# A minibinder against a helical patch of a stress-response A/B barrel protein

An exposed isoleucine sits among lysines on a helical stretch of the target, a bacterial stress-response A/B barrel domain-containing protein. With a nearby leucine, proline and tyrosine, it offers a greasy patch with a positively charged rim. The binder is a helical miniprotein of 93 residues. Every structure and outcome here comes from computation, and none has been measured.

Target sequence: MKTLKKIFFIATLFAFVSCNNTKPAGYYHVLLLEYDVNTPQTEMINDILHFKDISDVLDVAIGKIESNERNTITNFGYSIVLTFKDKQGLDNYLKHPYHIKTYNKYKPLIKAMYTADFEPLKMN

Starting binder sequence: SDSEAASDEAAAILKKSKNAEEAKEKLQAYIEEHGSEEAVFMVAANIYVFADEMEEKGEKPEDFYDAAFEILGGSDNEDVKELLEKIRTMRDN

Structure prediction before any mutation:
């Protein structure tokens, strides 16, 4: 009886500790990527999603670029968005061994890459 | 930037070198020509990543660990010192 209640309490506690970004994003790193067609896509996506394990990274999103009637860019397969507290957070991420490892692994497979980095503008 | 160029060059040297001695000589020459604080750190970080990848493949990275200490052991950069301590810990285990 006591052991079973403790297990349910622990499981409930882990459910409350969900992977949500709770800090306001102060700096954005946006990429448009096209990889060679033979790239192991599932492995690449999973490796990139683990950028969230880097302490300076607030959030990671990666997705396939959808076509629409507004003439979106069609020569890129994926977009990646990473968020940070500030530009120093981006600089720390770029120097992090896990980022360097992942970049070195997939760099030979990159056909095209464009990057946009920015601090969000604020209403006043 | 100096950091991006240093990272790419260090990775290329490590990949293309026949052994740790050749890598050490080329990395030392790079640092002598491009020895900004950022470049030195990126050399250290790429050696660490390369050695970690060797271990993942079941290869023996000890000669590359030795090269890192010979090139970078006198560094005053705290981030380089931290990387070297991680390397020392991996070697001892």
């Amino acid at each position: 009886m006591k052991t079973l209640k403790k297990i349910f309490f622990i499981a409930t506690l882990f459910a409350f500790v969900s992977c949500n970004n709770t800090k306001p994003a102060g700096y954005y790193h946006v990429l448009l990527l096209e990889y060679d067609v033979n790239t192991p896509q599932t492995e690449m996506i999973n490796d990139i999603l683990h950028f969230k394990d880097i302490s300076d990274v607030l959030d990671v999103a990666i997705g396939k670029i959808e076509s629409n009637e507004r003439n979106t860019i069609t020569n890129f397969g994926y977009s990646i968005v990473l968020t940070f507290k500030d530009k120093q957070g981006l600089d720390n991420y770029l120097k992090h061994p896990y980022h360097i490892k992942t970049y070195n692994k997939y760099k030979p497979l990159i056909k095209a890459m464009y990057t946009a980095d920015f601090e969000p503008l604020k209403m006043n | 930037s100096d950091s991006e160029a240093a990272s790419d060059e260090a990775a290329a040297i490590l990949k293309k070198s026949k052994n740790a001695e050749e890598a050490k000589e080329k990395l030392q020459a790079y640092i002598e020509e491009h020895g900004s604080e950022e470049a030195v750190f990126m050399v250290a970080a790429n050696i660490y990543v390369f050695a970690d990848e060797m271990e993942e493949k079941g290869e023996k990275p000890e000669d590359f660990y030795d090269a890192a200490f010979e090139i970078l052991g006198g560094s005053d950069n705290e981030d380089v010192k931290e990387l070297l301590e991680k390397i020392r810990t991996m070697r001892d285990n």

The isoleucine is the target's Ile100. From the binder's third helix, Val49 rests against it and against the target's Pro97 and Lys101. On the same helix, Phe41 and Met42 meet target Lys95, Tyr48 meets Pro97, Asn46 hydrogen-bonds to Asn104, Glu53 lies along Lys101, and Glu56 forms a salt bridge with that lysine. From the binder's first helix, Asp8 pairs with target Lys107.

All mutations are in the binder, and all residues numbered 94 or above belong to the target. Each mutant is compared with the working design, the best one so far, which begins as the starting binder.

## D8Y/M42E/L83T

The predicted effect of D8Y/M42E/L83T on binding is strongly unfavorable. Tyrosine cannot replace Asp8's salt bridge to Lys107, and glutamate puts a charge where Met42 lay against Lys95. Leu83, in the fifth helix, has no regular contact with the target. The mutant finds no reliable binding position, and the blame cannot be divided.

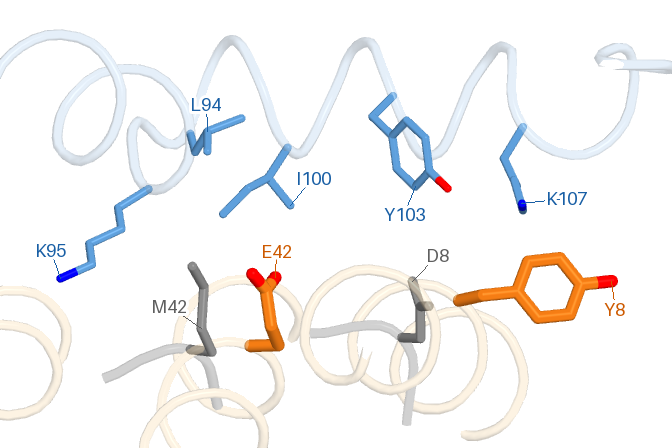
M42E and D8Y near target Lys95, Ile100 and Lys107, with old side chains gray, new ones orange and target residues blue. Here and below, any dashes link polar atoms that lie close in one sampled model; the text follows the consensus of the predictions, so the two can differ.

## N46R

In the model, N46R appears to leave the binder far worse at binding. Asn46's hydrogen bond to Asn104 gives way to an uncertain placement of the whole binder. Arginine is probably too long to fill in for a compact amide, and its charge may also disagree with the surrounding lysines.

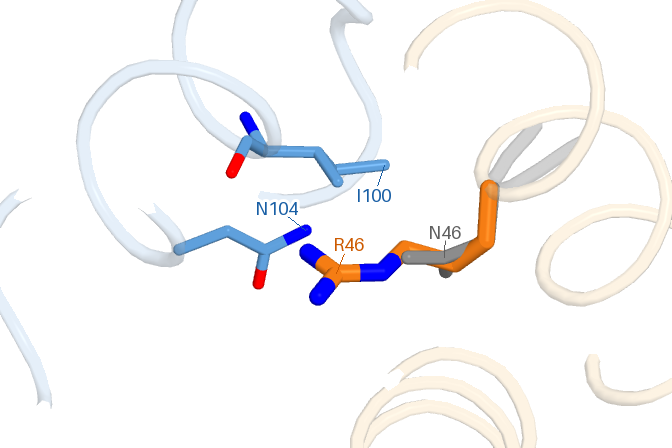
N46R overlaid on the working design's pose, beside target Ile100 and Asn104.

## S7M

I'd call S7M a predicted loser for binding. Ser7, in the first helix, only grazes Ile100. Methionine reaches Tyr103, but Met42 loses its hold on Lys95. The larger side chain may nudge the binder out of position, so a new contact need not be a net gain.

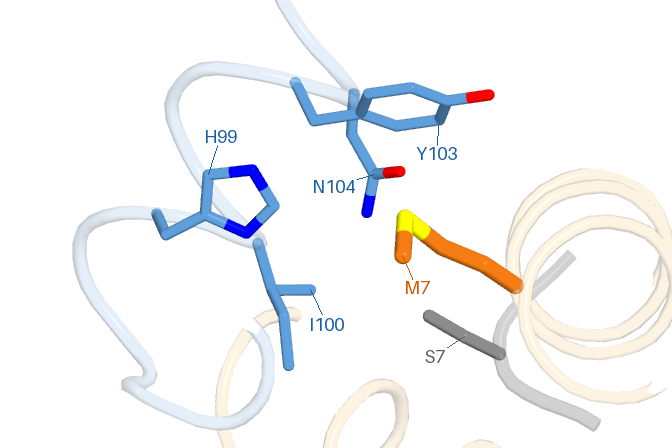
S7M among target His99, Ile100, Tyr103 and Asn104.

## Y48E/V49A

With Y48E/V49A, modelled binding drops steeply. Tyr48 and Val49 together cover Pro97, and the valine also reaches Ile100 and Lys101. The mutant has no dependable docked structure, plausibly because a charge and a lone methyl group make a poor cover for a nonpolar patch.

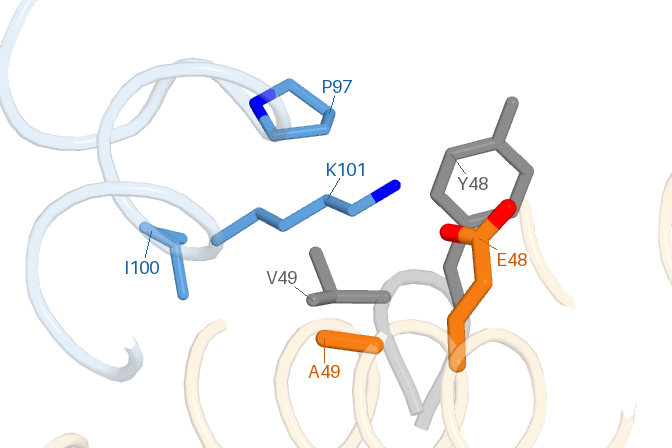
Y48E and V49A facing target Pro97, Ile100 and Lys101.

## F41M/E53K

For F41M/E53K, the computed verdict is much worse. Position 41 gives up the ring that lies against Lys95, while position 53 reverses its charge beside Lys101. The model cannot place this binder with confidence. Repulsion between lysines is a reasonable suspect, though the lost ring could matter too.

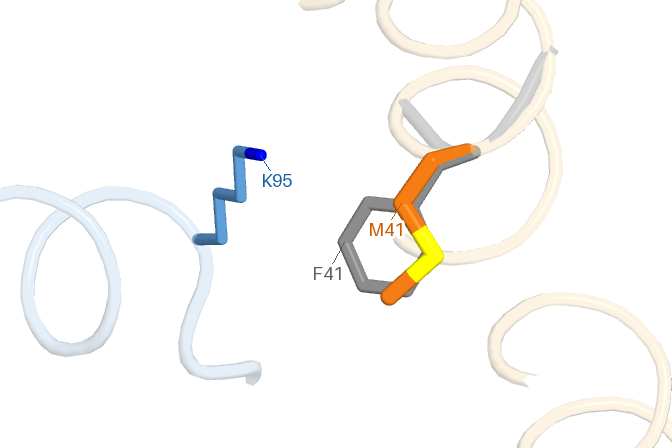
F41M overlaid on the working design's pose, beside target Lys95.

## A11N/M42L/V49Y

The A11N/M42L/V49Y mutant is predicted to engage the target far less strongly than the working design does. Ala11, which brushes Asn104 from the first helix, grows larger, Met42 becomes branched beside Lys95, and Val49 becomes a bulky aromatic. No convincing complex emerges. Crowding at the center is a plausible cause, but none of these mutations is tested alone.

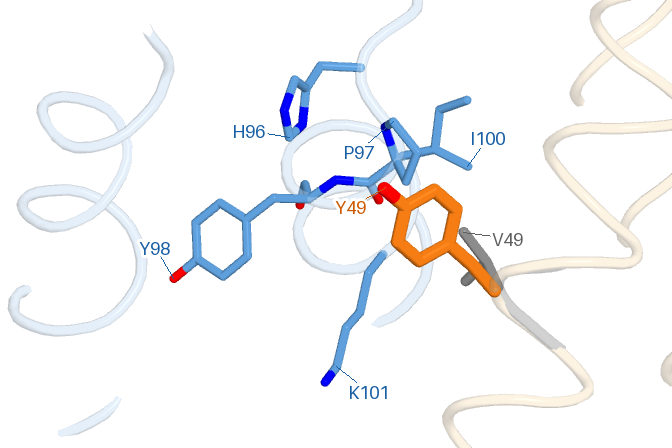
V49Y overlaid on the working design's pose, near target Pro97, Ile100 and Lys101.

## S7G/V49I

The modelled effect of S7G/V49I on binding is unfavorable. Both positions face Ile100, and the mutant's placement becomes unreliable. Glycine may loosen the first helix, or isoleucine's extra carbon may overfill the space that valine occupies.

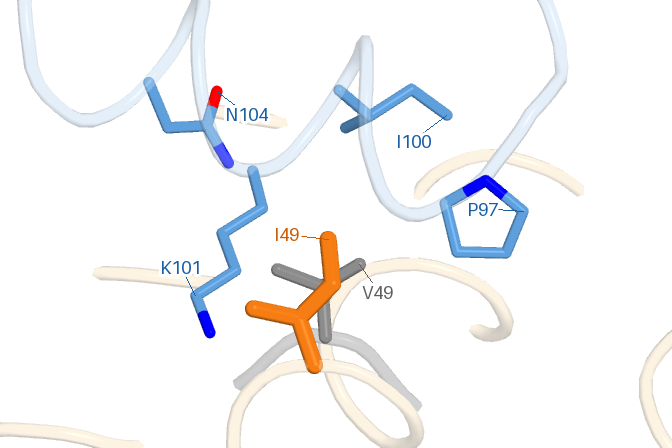
V49I with target Pro97, Ile100, Lys101 and Asn104.

## E53K/I71V

In the model, E53K/I71V appears to leave the binder worse at binding, again without a trustworthy docked position. Ile71, in the fourth helix, makes no lasting target contact. Both mutants carrying Lys53 have lost ground, which suggests that a positive charge is unwelcome beside Lys101, although each includes a second mutation.

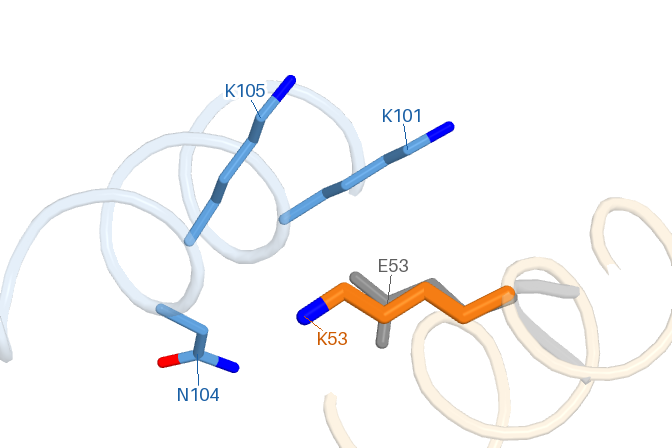
E53K overlaid on the working design's pose, near target Lys101, Asn104 and Lys105.

## D8L/V49A/L83F

I'd call D8L/V49A/L83F a heavy predicted loser. It removes the charge that pairs with Lys107, shrinks the side chain over Pro97 and Ile100, and enlarges a residue away from the interface. The binder no longer settles in a definite position, and any of these changes could contribute.

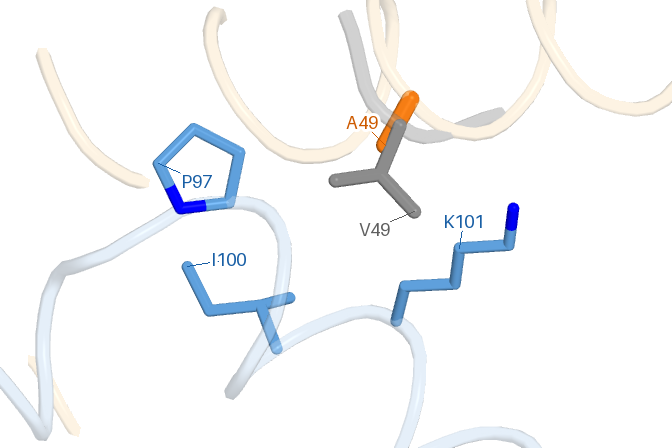
V49A overlaid on the working design's pose, facing target Pro97, Ile100 and Lys101.

## E37D/K60D

With E37D/K60D, modelled binding holds about steady. Neither position 37 in the third helix nor position 60 in a loop keeps contact with the target, before or after. Extra negative charge this far from the lysines seems to buy nothing, and the starting binder remains the working design.

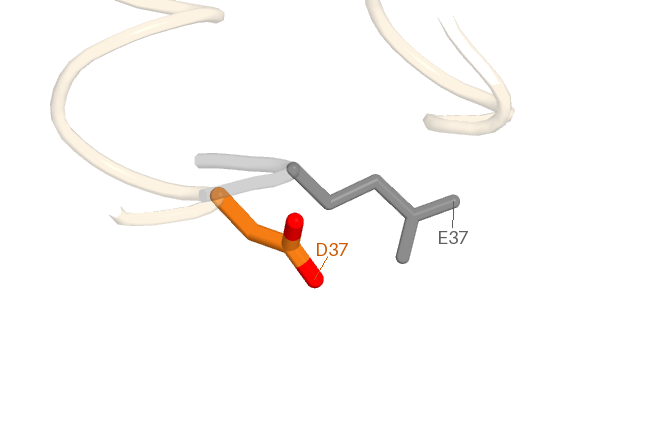
E37D, with no target residue close enough to draw.

## D8Q/A11S

For D8Q/A11S, the computed verdict is much worse, and the complex is poorly defined. Glutamine stays polar but cannot form a salt bridge with Lys107, while serine adds a hydroxyl near Asn104. Every mutant lacking Asp8 has fared badly, which hints that its charge matters, though it never changes alone.

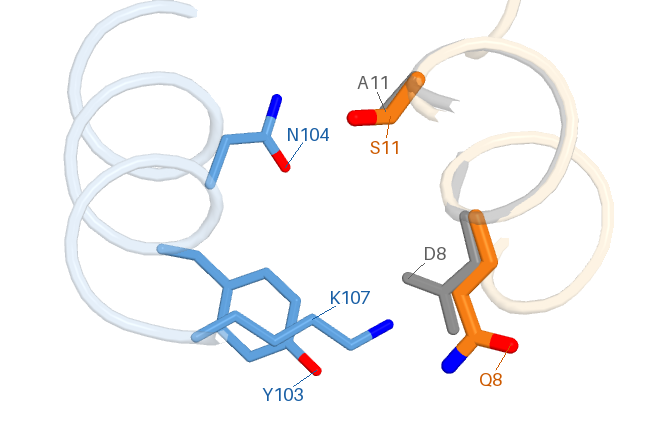
D8Q and A11S overlaid on the working design's pose, near target Tyr103, Asn104 and Lys107.

## E56S

The E56S mutant is predicted to engage the target about as strongly as the working design does. The short serine loses the salt bridge to Lys101, and Glu53 also slips off that lysine. These contacts appear dispensable, perhaps because water competes well for exposed charges. The mutation is not kept.

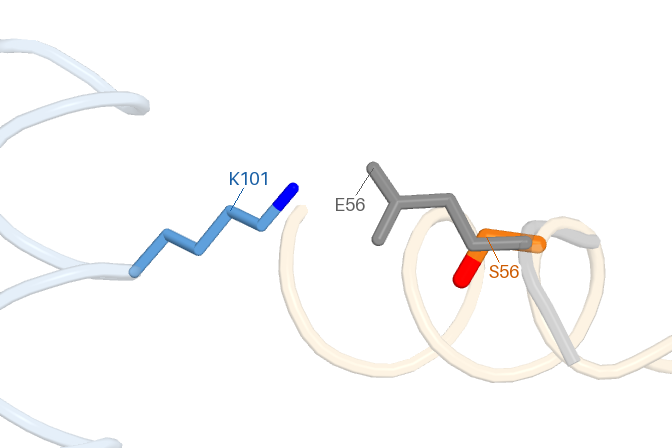
E56S beside target Lys101.

## E4M/A45V/A51I

The predicted effect of E4M/A45V/A51I on binding is favorable. Glu4 in the first helix had no regular contact, whereas methionine lies against Ile100 and Tyr103. Ala45 in the third helix only skimmed Ile100, whereas valine fits against both it and Pro97. Position 51 stays off the target.

Elsewhere, Glu38 gains a salt bridge with Lys95 and Met42 reaches Ile100, while Val49 lets go of it. Fuller burial of the nonpolar patch probably explains the gain, but the credit belongs to the set. This mutant becomes the working design.

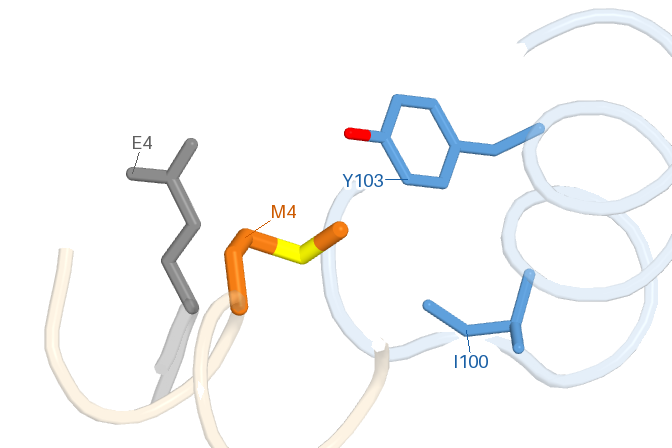
E4M with target Ile100 and Tyr103.

## E53M

In the model, E53M appears to leave the binder better at binding, and it is carried forward. Like glutamate, methionine lies along Lys101. A lysine has a hydrocarbon stem below its charged tip, and methionine may suit that stem better, without the repulsion expected of Lys53. Met4 also gains Leu94, while Phe41 leaves Lys95.

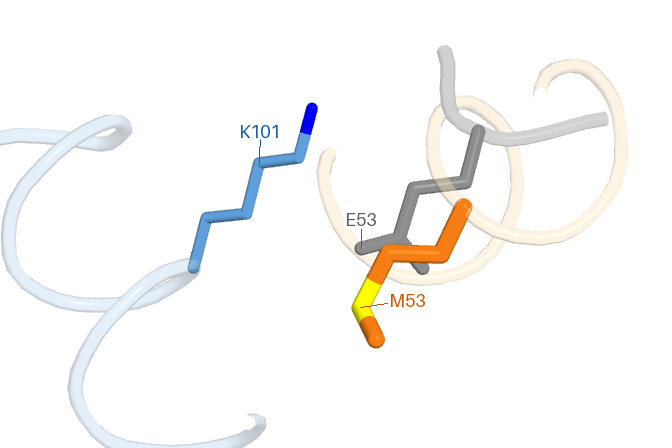
E53M alongside target Lys101.

## N46W/E56D

I'd call N46W/E56D a predicted loser by a wide margin, with no reliable docked structure. A large ring replaces the amide bonded to Asn104, and the acid facing Lys101 shortens. Since serine was tolerated at position 56 and arginine was not at 46, the tryptophan is the likelier cause.

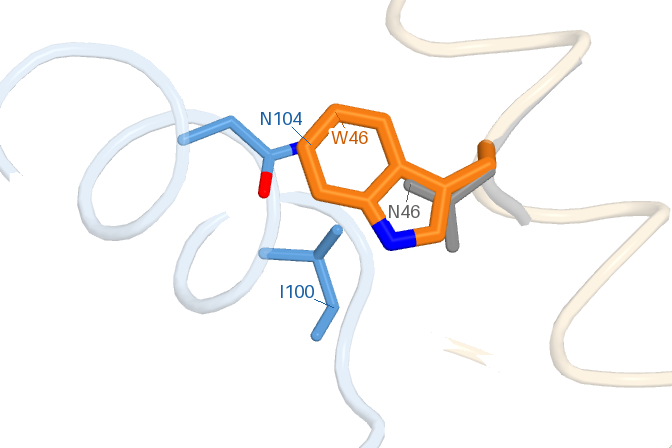
N46W overlaid on the working design's pose, beside target Ile100 and Asn104.

## P61A

With P61A, modelled binding stays roughly level. Neither proline nor alanine at this loop position holds any contact with the target, and the added backbone freedom seems harmless. The working design keeps its proline.

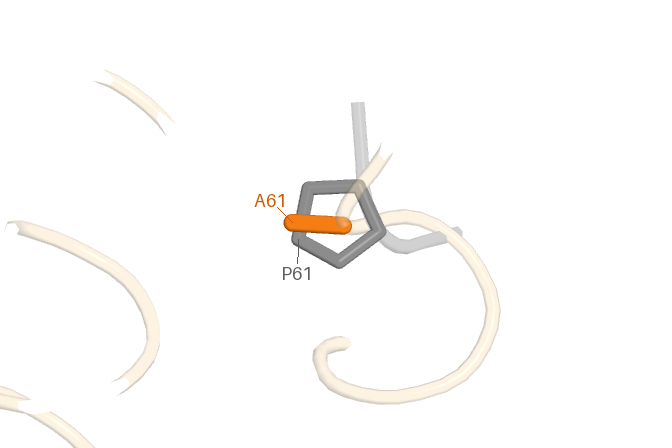
P61A, with no target residue near enough to show.

## T89D

For T89D, the computed verdict is no real difference. This fifth-helix position stays clear of the target with either side chain, so the new acid has no target lysine to pair with. It is not adopted.

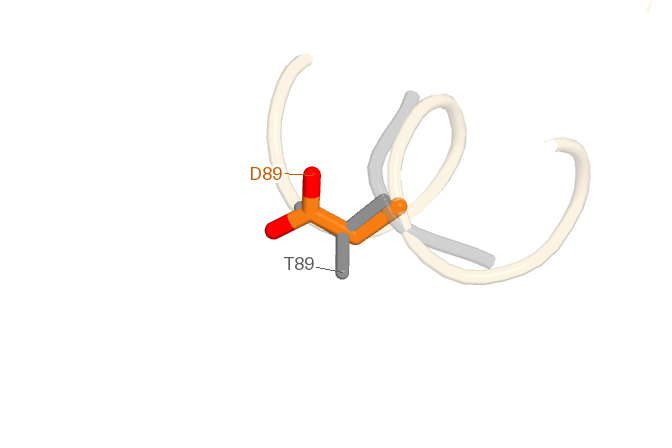
T89D, with no target residue within drawing range.

## A6L/A11S

The A6L/A11S mutant is predicted to engage the target more strongly than the working design does, and takes its place. Position 6 remains off the target, and Ser11 brushes Asn104 as lightly as alanine did, so their own contacts do not explain the gain.

Their neighbors do change: Ser3 meets Lys95, Met4 adds His99, and Asp8 hydrogen-bonds to Tyr103. The first helix may be seating more closely. Ser11's acceptability here also points toward the lost aspartate as the trouble in D8Q/A11S, although the background differs.

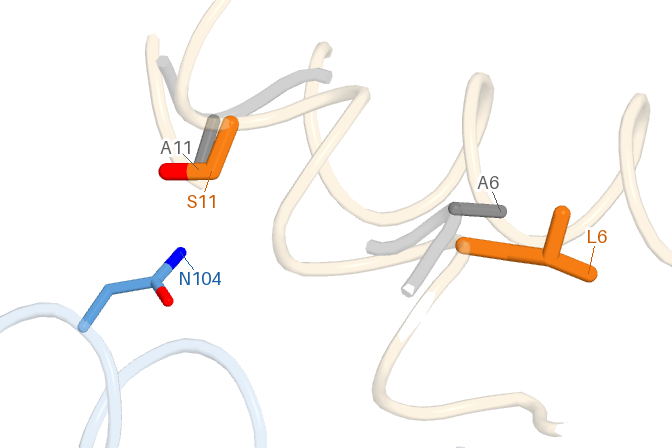
A6L and A11S, with target Asn104.

## V49W

The predicted effect of V49W on binding is strongly unfavorable. In the working design, Val49 once again touches Ile100 as well as Lys101. With tryptophan, the model finds no secure placement, probably because the ring is too large for this central position.

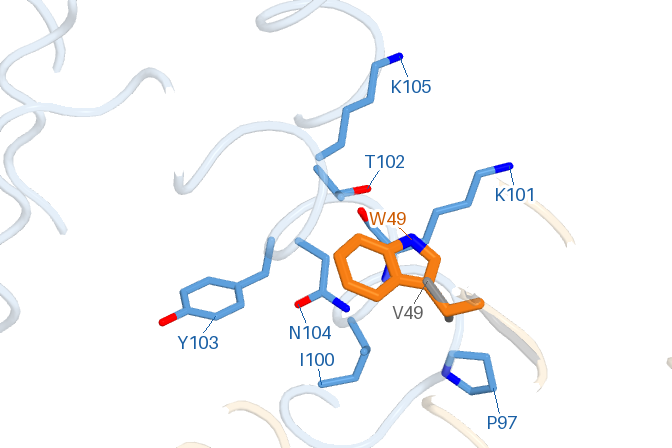
V49W overlaid on the working design's pose, near target Pro97, Ile100, Lys101 and Asn104.

## The final design

The best design overall carries E4M/A6L/A11S/A45V/A51I/E53M. It is predicted to bind far better than the starting binder, and its interface is modelled with confidence.

Final binder sequence: SDSMALSDEASAILKKSKNAEEAKEKLQAYIEEHGSEEAVFMVAVNIYVFIDMMEEKGEKPEDFYDAAFEILGGSDNEDVKELLEKIRTMRDN

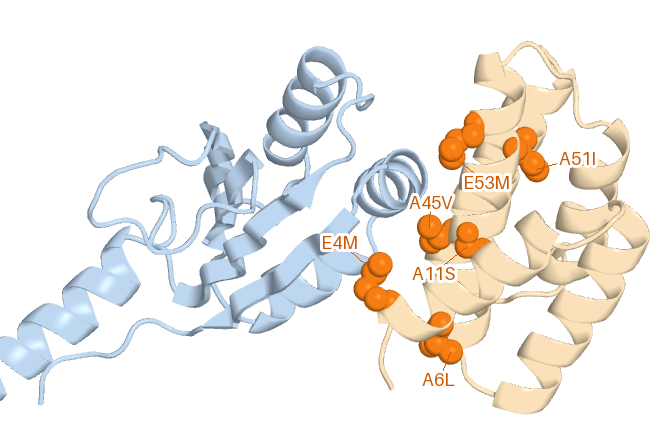
The final complex, with the target pale blue, the binder pale orange and side chains that differ from the start as orange spheres.

## What this target wants from a binder

The predictions favor a fitted nonpolar cover over the target's Pro97, Ile100 and Tyr103. The binder's Met42, Val45, Tyr48 and Val49 supply it from the third helix, and Met4 reaches from the first to Leu94, His99, Ile100 and Tyr103. Size seems to matter: every mutant replacing Val49 fares worse, though only tryptophan is tested alone.

At the rim, the predictions favor keeping the small polar Asn46 opposite Asn104, and the acidic Asp8 opposite Lys107 and Tyr103. Position 53 does best as a flexible, nonpolar methionine, which in the final model lies along Lys101 and Lys105. Binder Glu38 pairs with Lys95, and Asp52 and Glu56 with Lys101, although Glu56 proved replaceable in the starting design.

The predictions argue against bulky side chains at positions 7, 46 and 49, against positive charges facing the lysines, and against thinning the cover over Pro97. Charge changes far from the site bring no predicted benefit.